Interviewer: What chemical problem does this site pose?

Designer: The target is an antibiotic biosynthesis monooxygenase from an unclassified Streptomyces, possibly one domain of it. Its mostly helical site mixes charged side chains with nonpolar ones, so a binder has to cover the greasy parts without stranding a charge. The structures and the effect of every edit are computed predictions, not measurements.

Interviewer: The target sequence is: MPVTVVARWVAGEGHGDTIEKLLADITERSLAEPGCLAYSGYRAAGSDLEFVLIEEYADAGALERHQASDHYRDLVLGEVVPLLAERHVGRYTALRAA

The starting binder, an 81-residue minibinder, is: HEFIRDPKAAKRKIKYIKEFLDREEEKASEEELEIVKAIKEAHKKVAKLFDKYIESGSEEDKKALEEALDVLFELMRYLLQ

In silico complex, binder last:
């Protein structure tokens, strides 16, 4: 069953451009994962520190493998998270029209 | 590990993780405090092994550092779920 992840990141003061560059690299590497169906990052129009990520994984196992990947650990946990003022992550299942 | 590819950047990132952990400890609930303290110990080991690897340049020190990084990041992932 596909899993959708919606994340909101708010960069600490002065770190917005660094987060954007990191997110570009994270996006490219995540899209190379067999089970990553979509990975899109957005920077807020009204705040240069706020980002939204919309991600899609083939199933819960694909999401788990993403979070165990070298690029998630090194780039997300090792570089992005320490620079964030706020982080919120939710998991969702798509609602389908019949 | 890409985290340690550039030694100057790696040293700066290790400092940022310390500052993050200090903030997490300050706001940790009673239940979270034990895991935050475990992460801080793992971070101290990374910092020590990083200094050792930078001094020696050896593959064995690099491997030890990478193993310590794996432990640090796994604990951070557990905290941040």
């Amino acid at each position: 069953m596909p899993v959708t992840v919606v994340a909101r990141w708010v960069a600490g003061e002065g770190h917005g451009d660094t987060i954007e560059k990191l997110l570009a690299d994270i996006t490219e590497r995540s899209l190379a994962e067999p089970g990553c169906l979509a990975y899109s990052g957005y920077r807020a129009a009204g705040s240069d520190l706020e980002f939204v990520l919309i991600e899609e994984y083939a199933d819960a196992g694909a999401l788990e493998r993403h979070q165990a990947s070298d690029h998630y650990r090194d780039l997300v946990l090792g570089e992005v998270v320490p620079l964030l003022a706020e982080r919120h992550v939710g998991r969702y299942t798509a609602l389908r029209a019949a | 590990h890409e985290f340690i590819r550039d030694p100057k950047a790696a040293k700066r990132k290790i400092k940022y993780i310390k500052e993050f952990l200090d903030r997490e400890e300050e706001k940790a609930s009673e239940e979270e405090l034990e895991i935050v303290k475990a992460i801080k110990e793992a971070h101290k080991k990374v910092a020590k092994l990083f200094d050792k690897y930078i001094e020696s340049g050896s593959e064995e020190d690099k491997k030890a550092l990478e193993e310590a990084l794996d432990v640090l990041f796994e604990l951070m992932r557990y905290l941040l779920q």

What does E2W+F3N do to the binder's N-terminal loop?

Designer: E2 makes a salt bridge with target R29 and a backbone hydrogen bond to target D74, while sitting near the like charge of target D25. F3 lies against target D74 and G78. The mutant is expected to reduce affinity sharply. W2 only grazes G78, and N3 finds no steady partner. The loop seems to lose its hold, though this pair alone cannot apportion the blame.

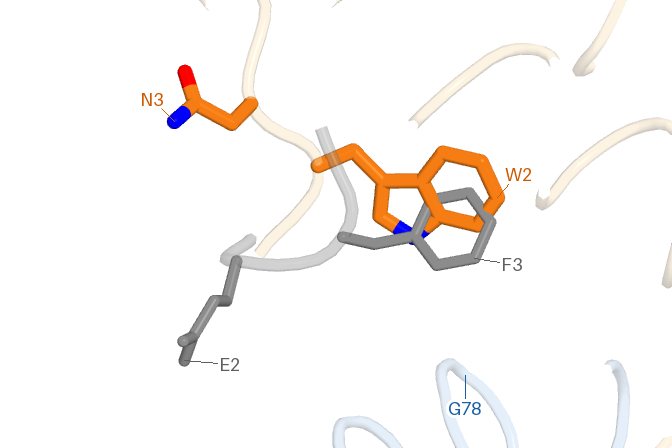
E2W+F3N near target G78, with the old binder laid onto the new pose, old side chains in gray, new ones in orange and target residues in blue. Dashes in these pictures mark polar contacts in a single prediction; the text follows the consensus of the predictions, so the two can differ.

Interviewer: What about I17L, in the binder's first helix?

Designer: I17 rests on target P82. A large drop in affinity is predicted. L17 still touches P82, and binder Y16 and R23 gain contacts, but binder F20 leaves P82, while binder H1 and E2 lose bonds to target D74 and R29. Leucine has the same volume with a different branch point, so I infer that shape matters here.

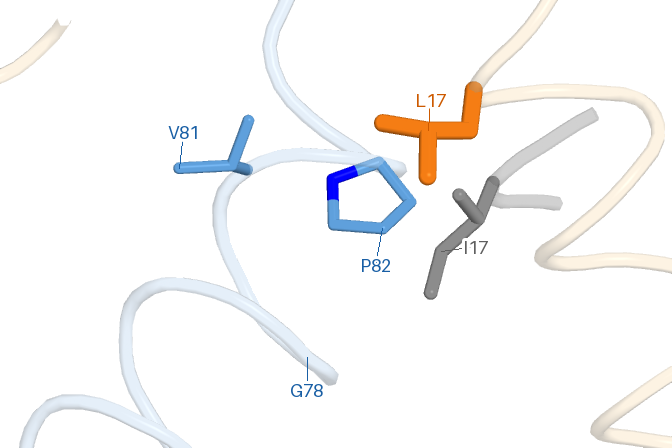
I17L with target G78, V81 and P82.

Interviewer: And F3N by itself?

Designer: This removes the ring lying on target D74 and G78, and is expected to reduce affinity. N3 just brushes target E79, and binder H1 loses its hydrogen bond to D74. Glycine leaves the target's backbone exposed, a surface that a flat ring probably covers better than a small amide. The loss is milder than with E2W+F3N, suggesting that the tryptophan adds harm in that pair.

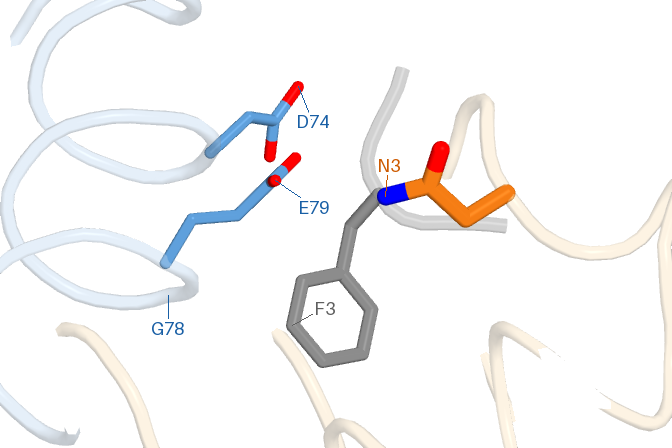
F3N with target D74, G78 and E79.

Interviewer: How does R23K fare?

Designer: Binder R23, in the first helix, hydrogen-bonds to the backbone of target P82. Predicted affinity falls. K23 keeps the charge but makes no lasting contact, so arginine's reach and its several hydrogen-bond donors are probably what count.

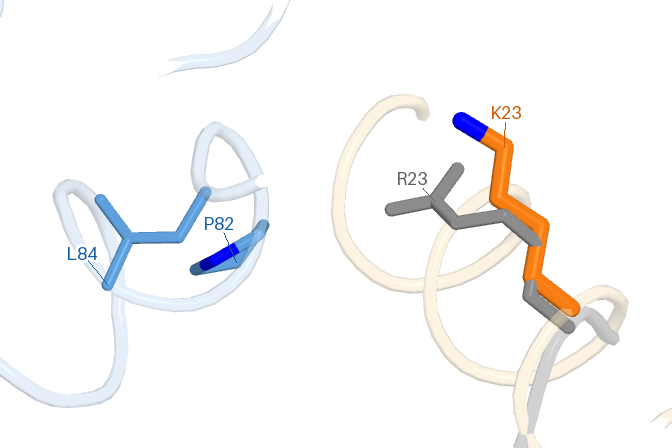
R23K with target P82 and L84.

Interviewer: What happens with H1L+D70Y?

Designer: Binder H1 lies against target D74 and hydrogen-bonds to it, while D70, in the binder's third helix, only skims target R73. Together the edits are expected to reduce affinity greatly. The mutant cannot be placed on the target with confidence, so I can neither describe new contacts nor single out one edit.

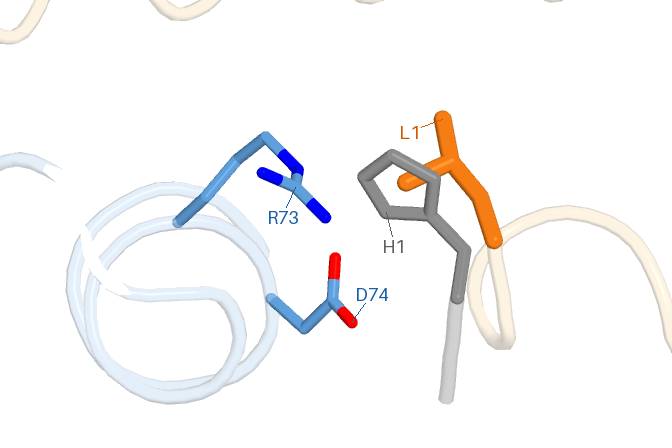
The H1L edit with target R73 and D74.

Interviewer: What does the binder make of I17F?

Designer: An aromatic ring replaces the isoleucine on target P82, and the expected loss of affinity is large. No reliable binding arrangement emerges. Taken with I17L, this suggests a closely fitted spot, though there are no contacts to confirm it.

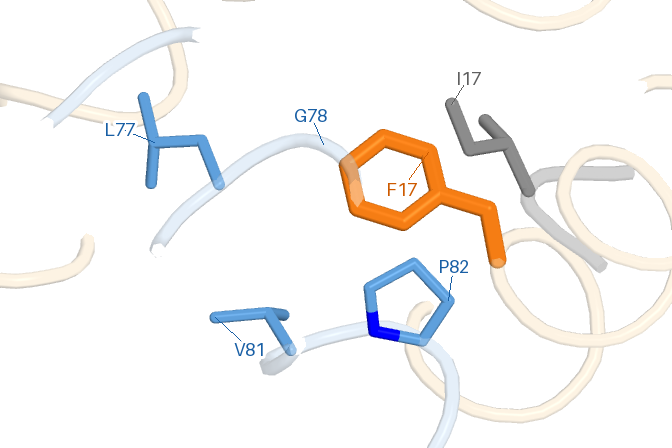
I17F with target L77, G78, V81 and P82.

Interviewer: What about R77F, in the third helix?

Designer: Binder R77 leans on target Q67, close to the positive charge of target R73. The edit is expected to enhance affinity. F77 keeps Q67 and adds target Y72. Elsewhere, binder F3 gains a backbone hydrogen bond to target D74, and binder F73 touches that residue too. The ring probably both removes a repulsion and gives the tyrosine a nonpolar partner. This mutant replaces the start as the working design.

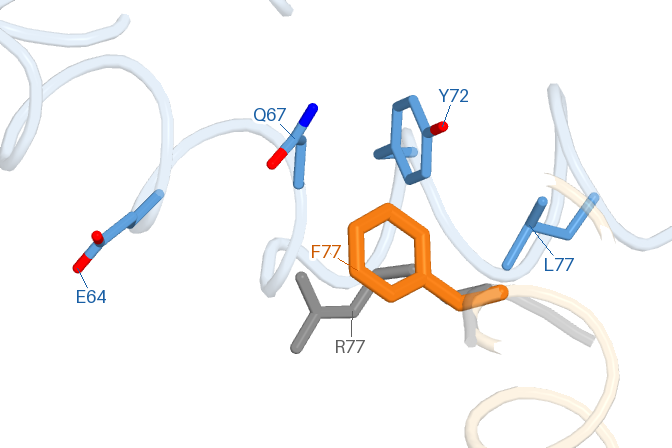
R77F with target E64, Q67, Y72 and L77.

Interviewer: And F73W, one helical turn away?

Designer: Binder F73 covers target R73, D74, L77 and G78. Tryptophan is expected to reduce affinity relative to the working design. W73 keeps three of those partners but loses D74, as does binder H1, and a new salt bridge from binder D70 to target R73 does not compensate. The larger ring may disturb the neighbouring loop.

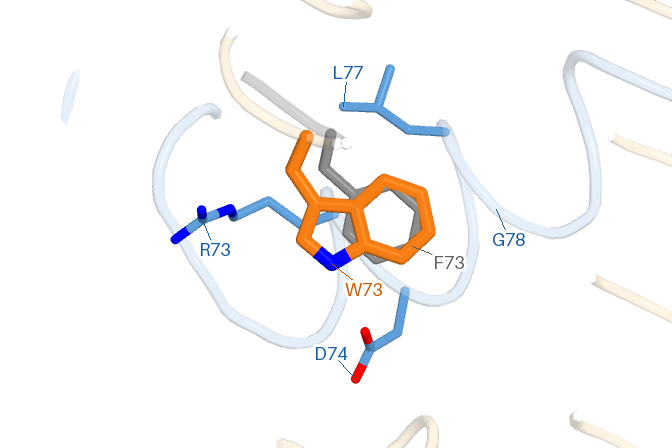
F73W with target R73, D74, L77 and G78.

Interviewer: What comes of Y16V+R23M in the first helix?

Designer: Y16 sits against target L83, and R23 bonds to the backbone of target P82. Affinity is predicted to weaken. V16 makes only glancing contact with P82 and L83, and M23 has no steady partner. Methionine cannot supply arginine's hydrogen bond, which fits the R23K result, but the valine's share is unknown.

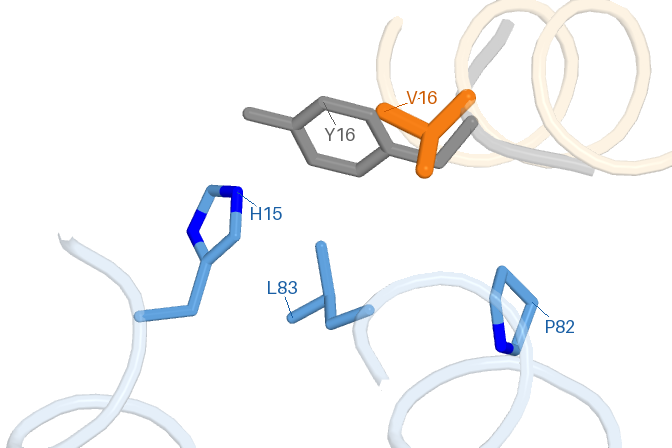
The Y16V edit with target H15, P82 and L83.

Interviewer: What about H43Q, in the binder's second helix?

Designer: H43 has no persistent contact with the target, and expected affinity is essentially unchanged. Q43 has none either, as suits a position away from the interface. The working design still carries only R77F.

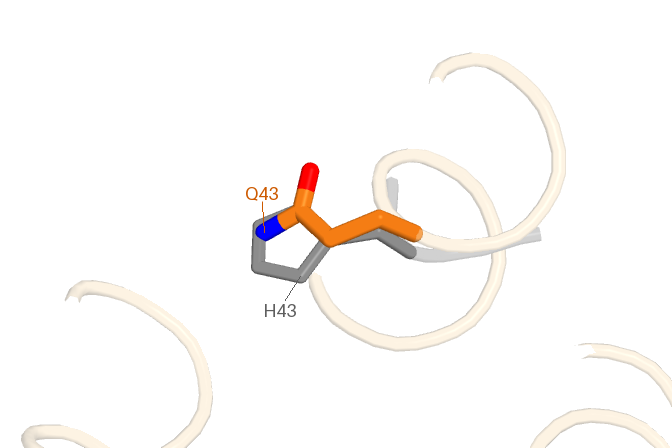
H43Q, with no target residue close enough to be drawn.

Interviewer: How does F20L turn out?

Designer: Binder F20, in the first helix, spans target V81 and P82. The edit is expected to reduce affinity substantially. L20 holds P82 but loses V81, despite a new contact between binder M76 and target L77. Leucine seems too small to cover both halves of this nonpolar patch.

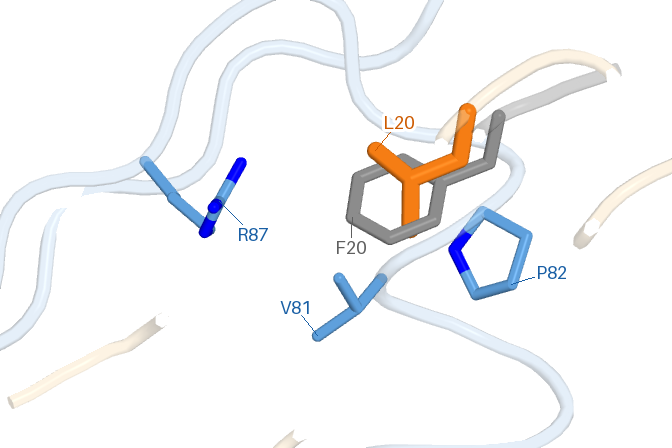
F20L with target V81, P82 and R87.

Interviewer: And I17W?

Designer: The isoleucine on target P82 gives way to the largest side chain, and predicted affinity drops steeply. W17 touches P82 and target G78, even hydrogen-bonding to the G78 backbone, but binder H1 comes off target D74. Leucine, phenylalanine and tryptophan all fare badly, so isoleucine's compact, beta-branched shape probably matters more than extra contacts.

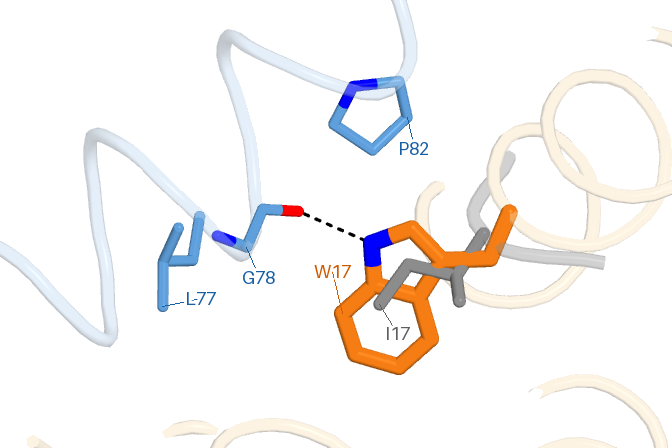
I17W with target L77, G78 and P82.

Interviewer: What does F20W do?

Designer: It enlarges the ring that lies across target V81 and P82. Here the expectation is enhanced affinity. W20 keeps both partners, and binder M76 settles on target L77, although binder F3 loses its backbone bond to target D74. The M76 contact also appears with F20L, so broader cover of the patch by the indole is the likelier reason. F20W joins R77F in the working design.

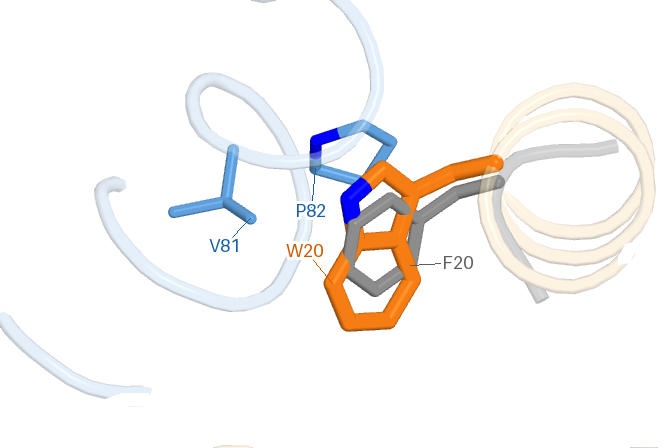
F20W with target V81 and P82.

Interviewer: What about L80F, in the third helix?

Designer: Binder L80 touches target V81 and has a backbone hydrogen bond to target R87. Phenylalanine is expected to reduce affinity. F80 lies against both residues, but the hydrogen bond is gone. The ring may hold the end of the helix out of bonding position.

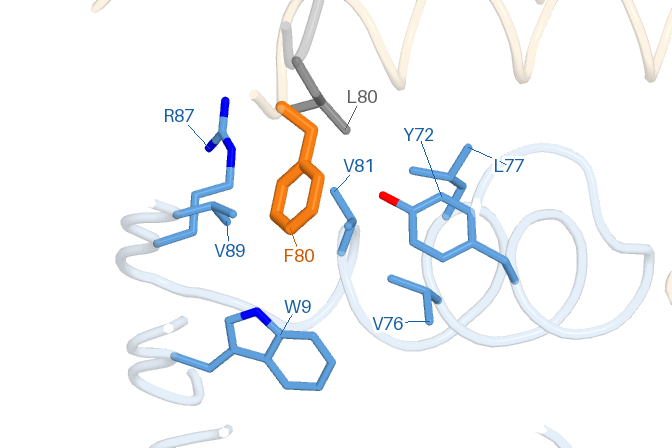
L80F with target W9, Y72, V76, L77, V81, R87 and V89.

Interviewer: And F3R, back in the loop?

Designer: The ring on target D74 and G78 becomes a positive side chain, and weaker binding is predicted. R3 forms a salt bridge with D74, but it also approaches target R73 and leaves G78 uncovered. Binder H1 and E2 both lose their hydrogen bonds to D74. As with F3N, removing the ring seems to unsettle the loop.

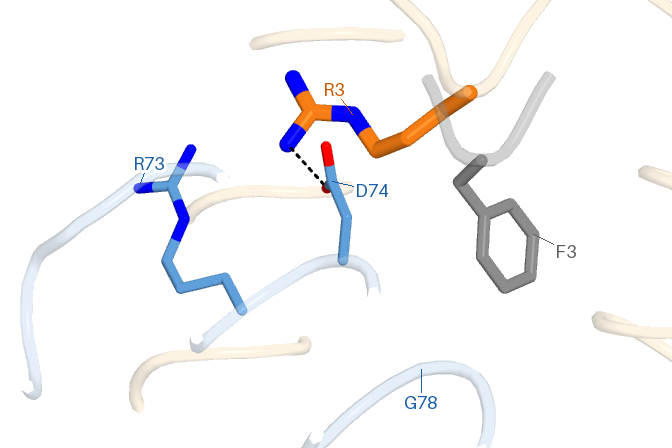
F3R with target R73, D74 and G78.

Interviewer: What does E2A+Y16N do?

Designer: Binder E2 pairs with target R29, sits near target D25 and bonds through its backbone to target D74. Binder Y16 touches target H15 and L83. The mutant is expected to enhance affinity, and both edits enter the working design. A2 keeps the backbone bond, which W2 lacks in E2W+F3N, and sheds both the salt bridge and the repulsion. N16 only grazes target P82 and L83. Relief near D25 may help, but the contacts do not fully explain the gain, and neither edit is tested alone.

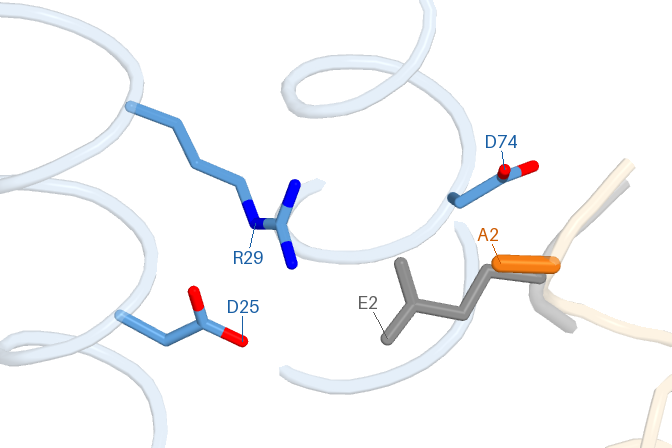
The E2A edit with target D25, R29 and D74.

Interviewer: Which design comes out best overall?

Designer: The one carrying E2A+Y16N+F20W+R77F. It is expected to bind much more strongly than the start, and its modelled interface is confident.

Its sequence is: HAFIRDPKAAKRKIKNIKEWLDREEEKASEEELEIVKAIKEAHKKVAKLFDKYIESGSEEDKKALEEALDVLFELMFYLLQ

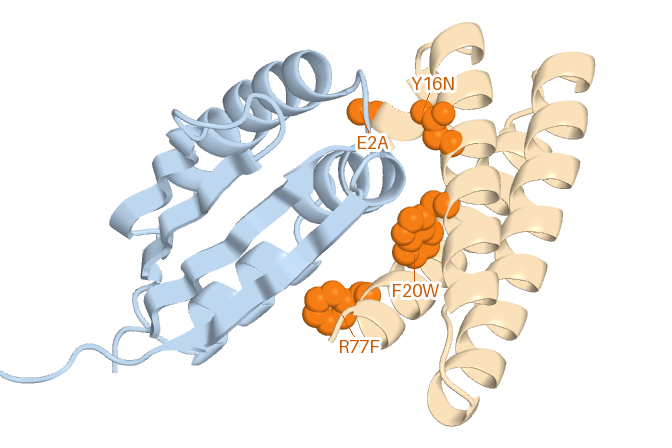
The whole final complex, with the target in pale blue, the binder in pale orange and the side chains that differ from the start as orange spheres.

Interviewer: So what does this target want from a binder?

Designer: The predictions favor nonpolar cover that is sized to each spot. Around target V81 and P82, that means isoleucine at binder position 17, a broad aromatic ring at 20, preferably tryptophan, and leucine at 80, whose backbone bonds to target R87. They favor phenylalanine at binder positions 3 and 73, over target G78, and at 77, against target Q67 and Y72.

Among polar contacts, they favor arginine at binder position 23 for the backbone of target P82, and a loop that keeps its hydrogen bonds to target D74. Binder K13 and D70 form salt bridges with target E79 and R73, though neither is tested alone. Binder positions 2 and 16 accept alanine and asparagine together, so the bridge to target R29 appears dispensable.

The predictions disfavor positive charge near target R73, reshaping binder position 17, shrinking 20, adding bulk at 73 or 80, and trading the ring at 3 for a polar side chain.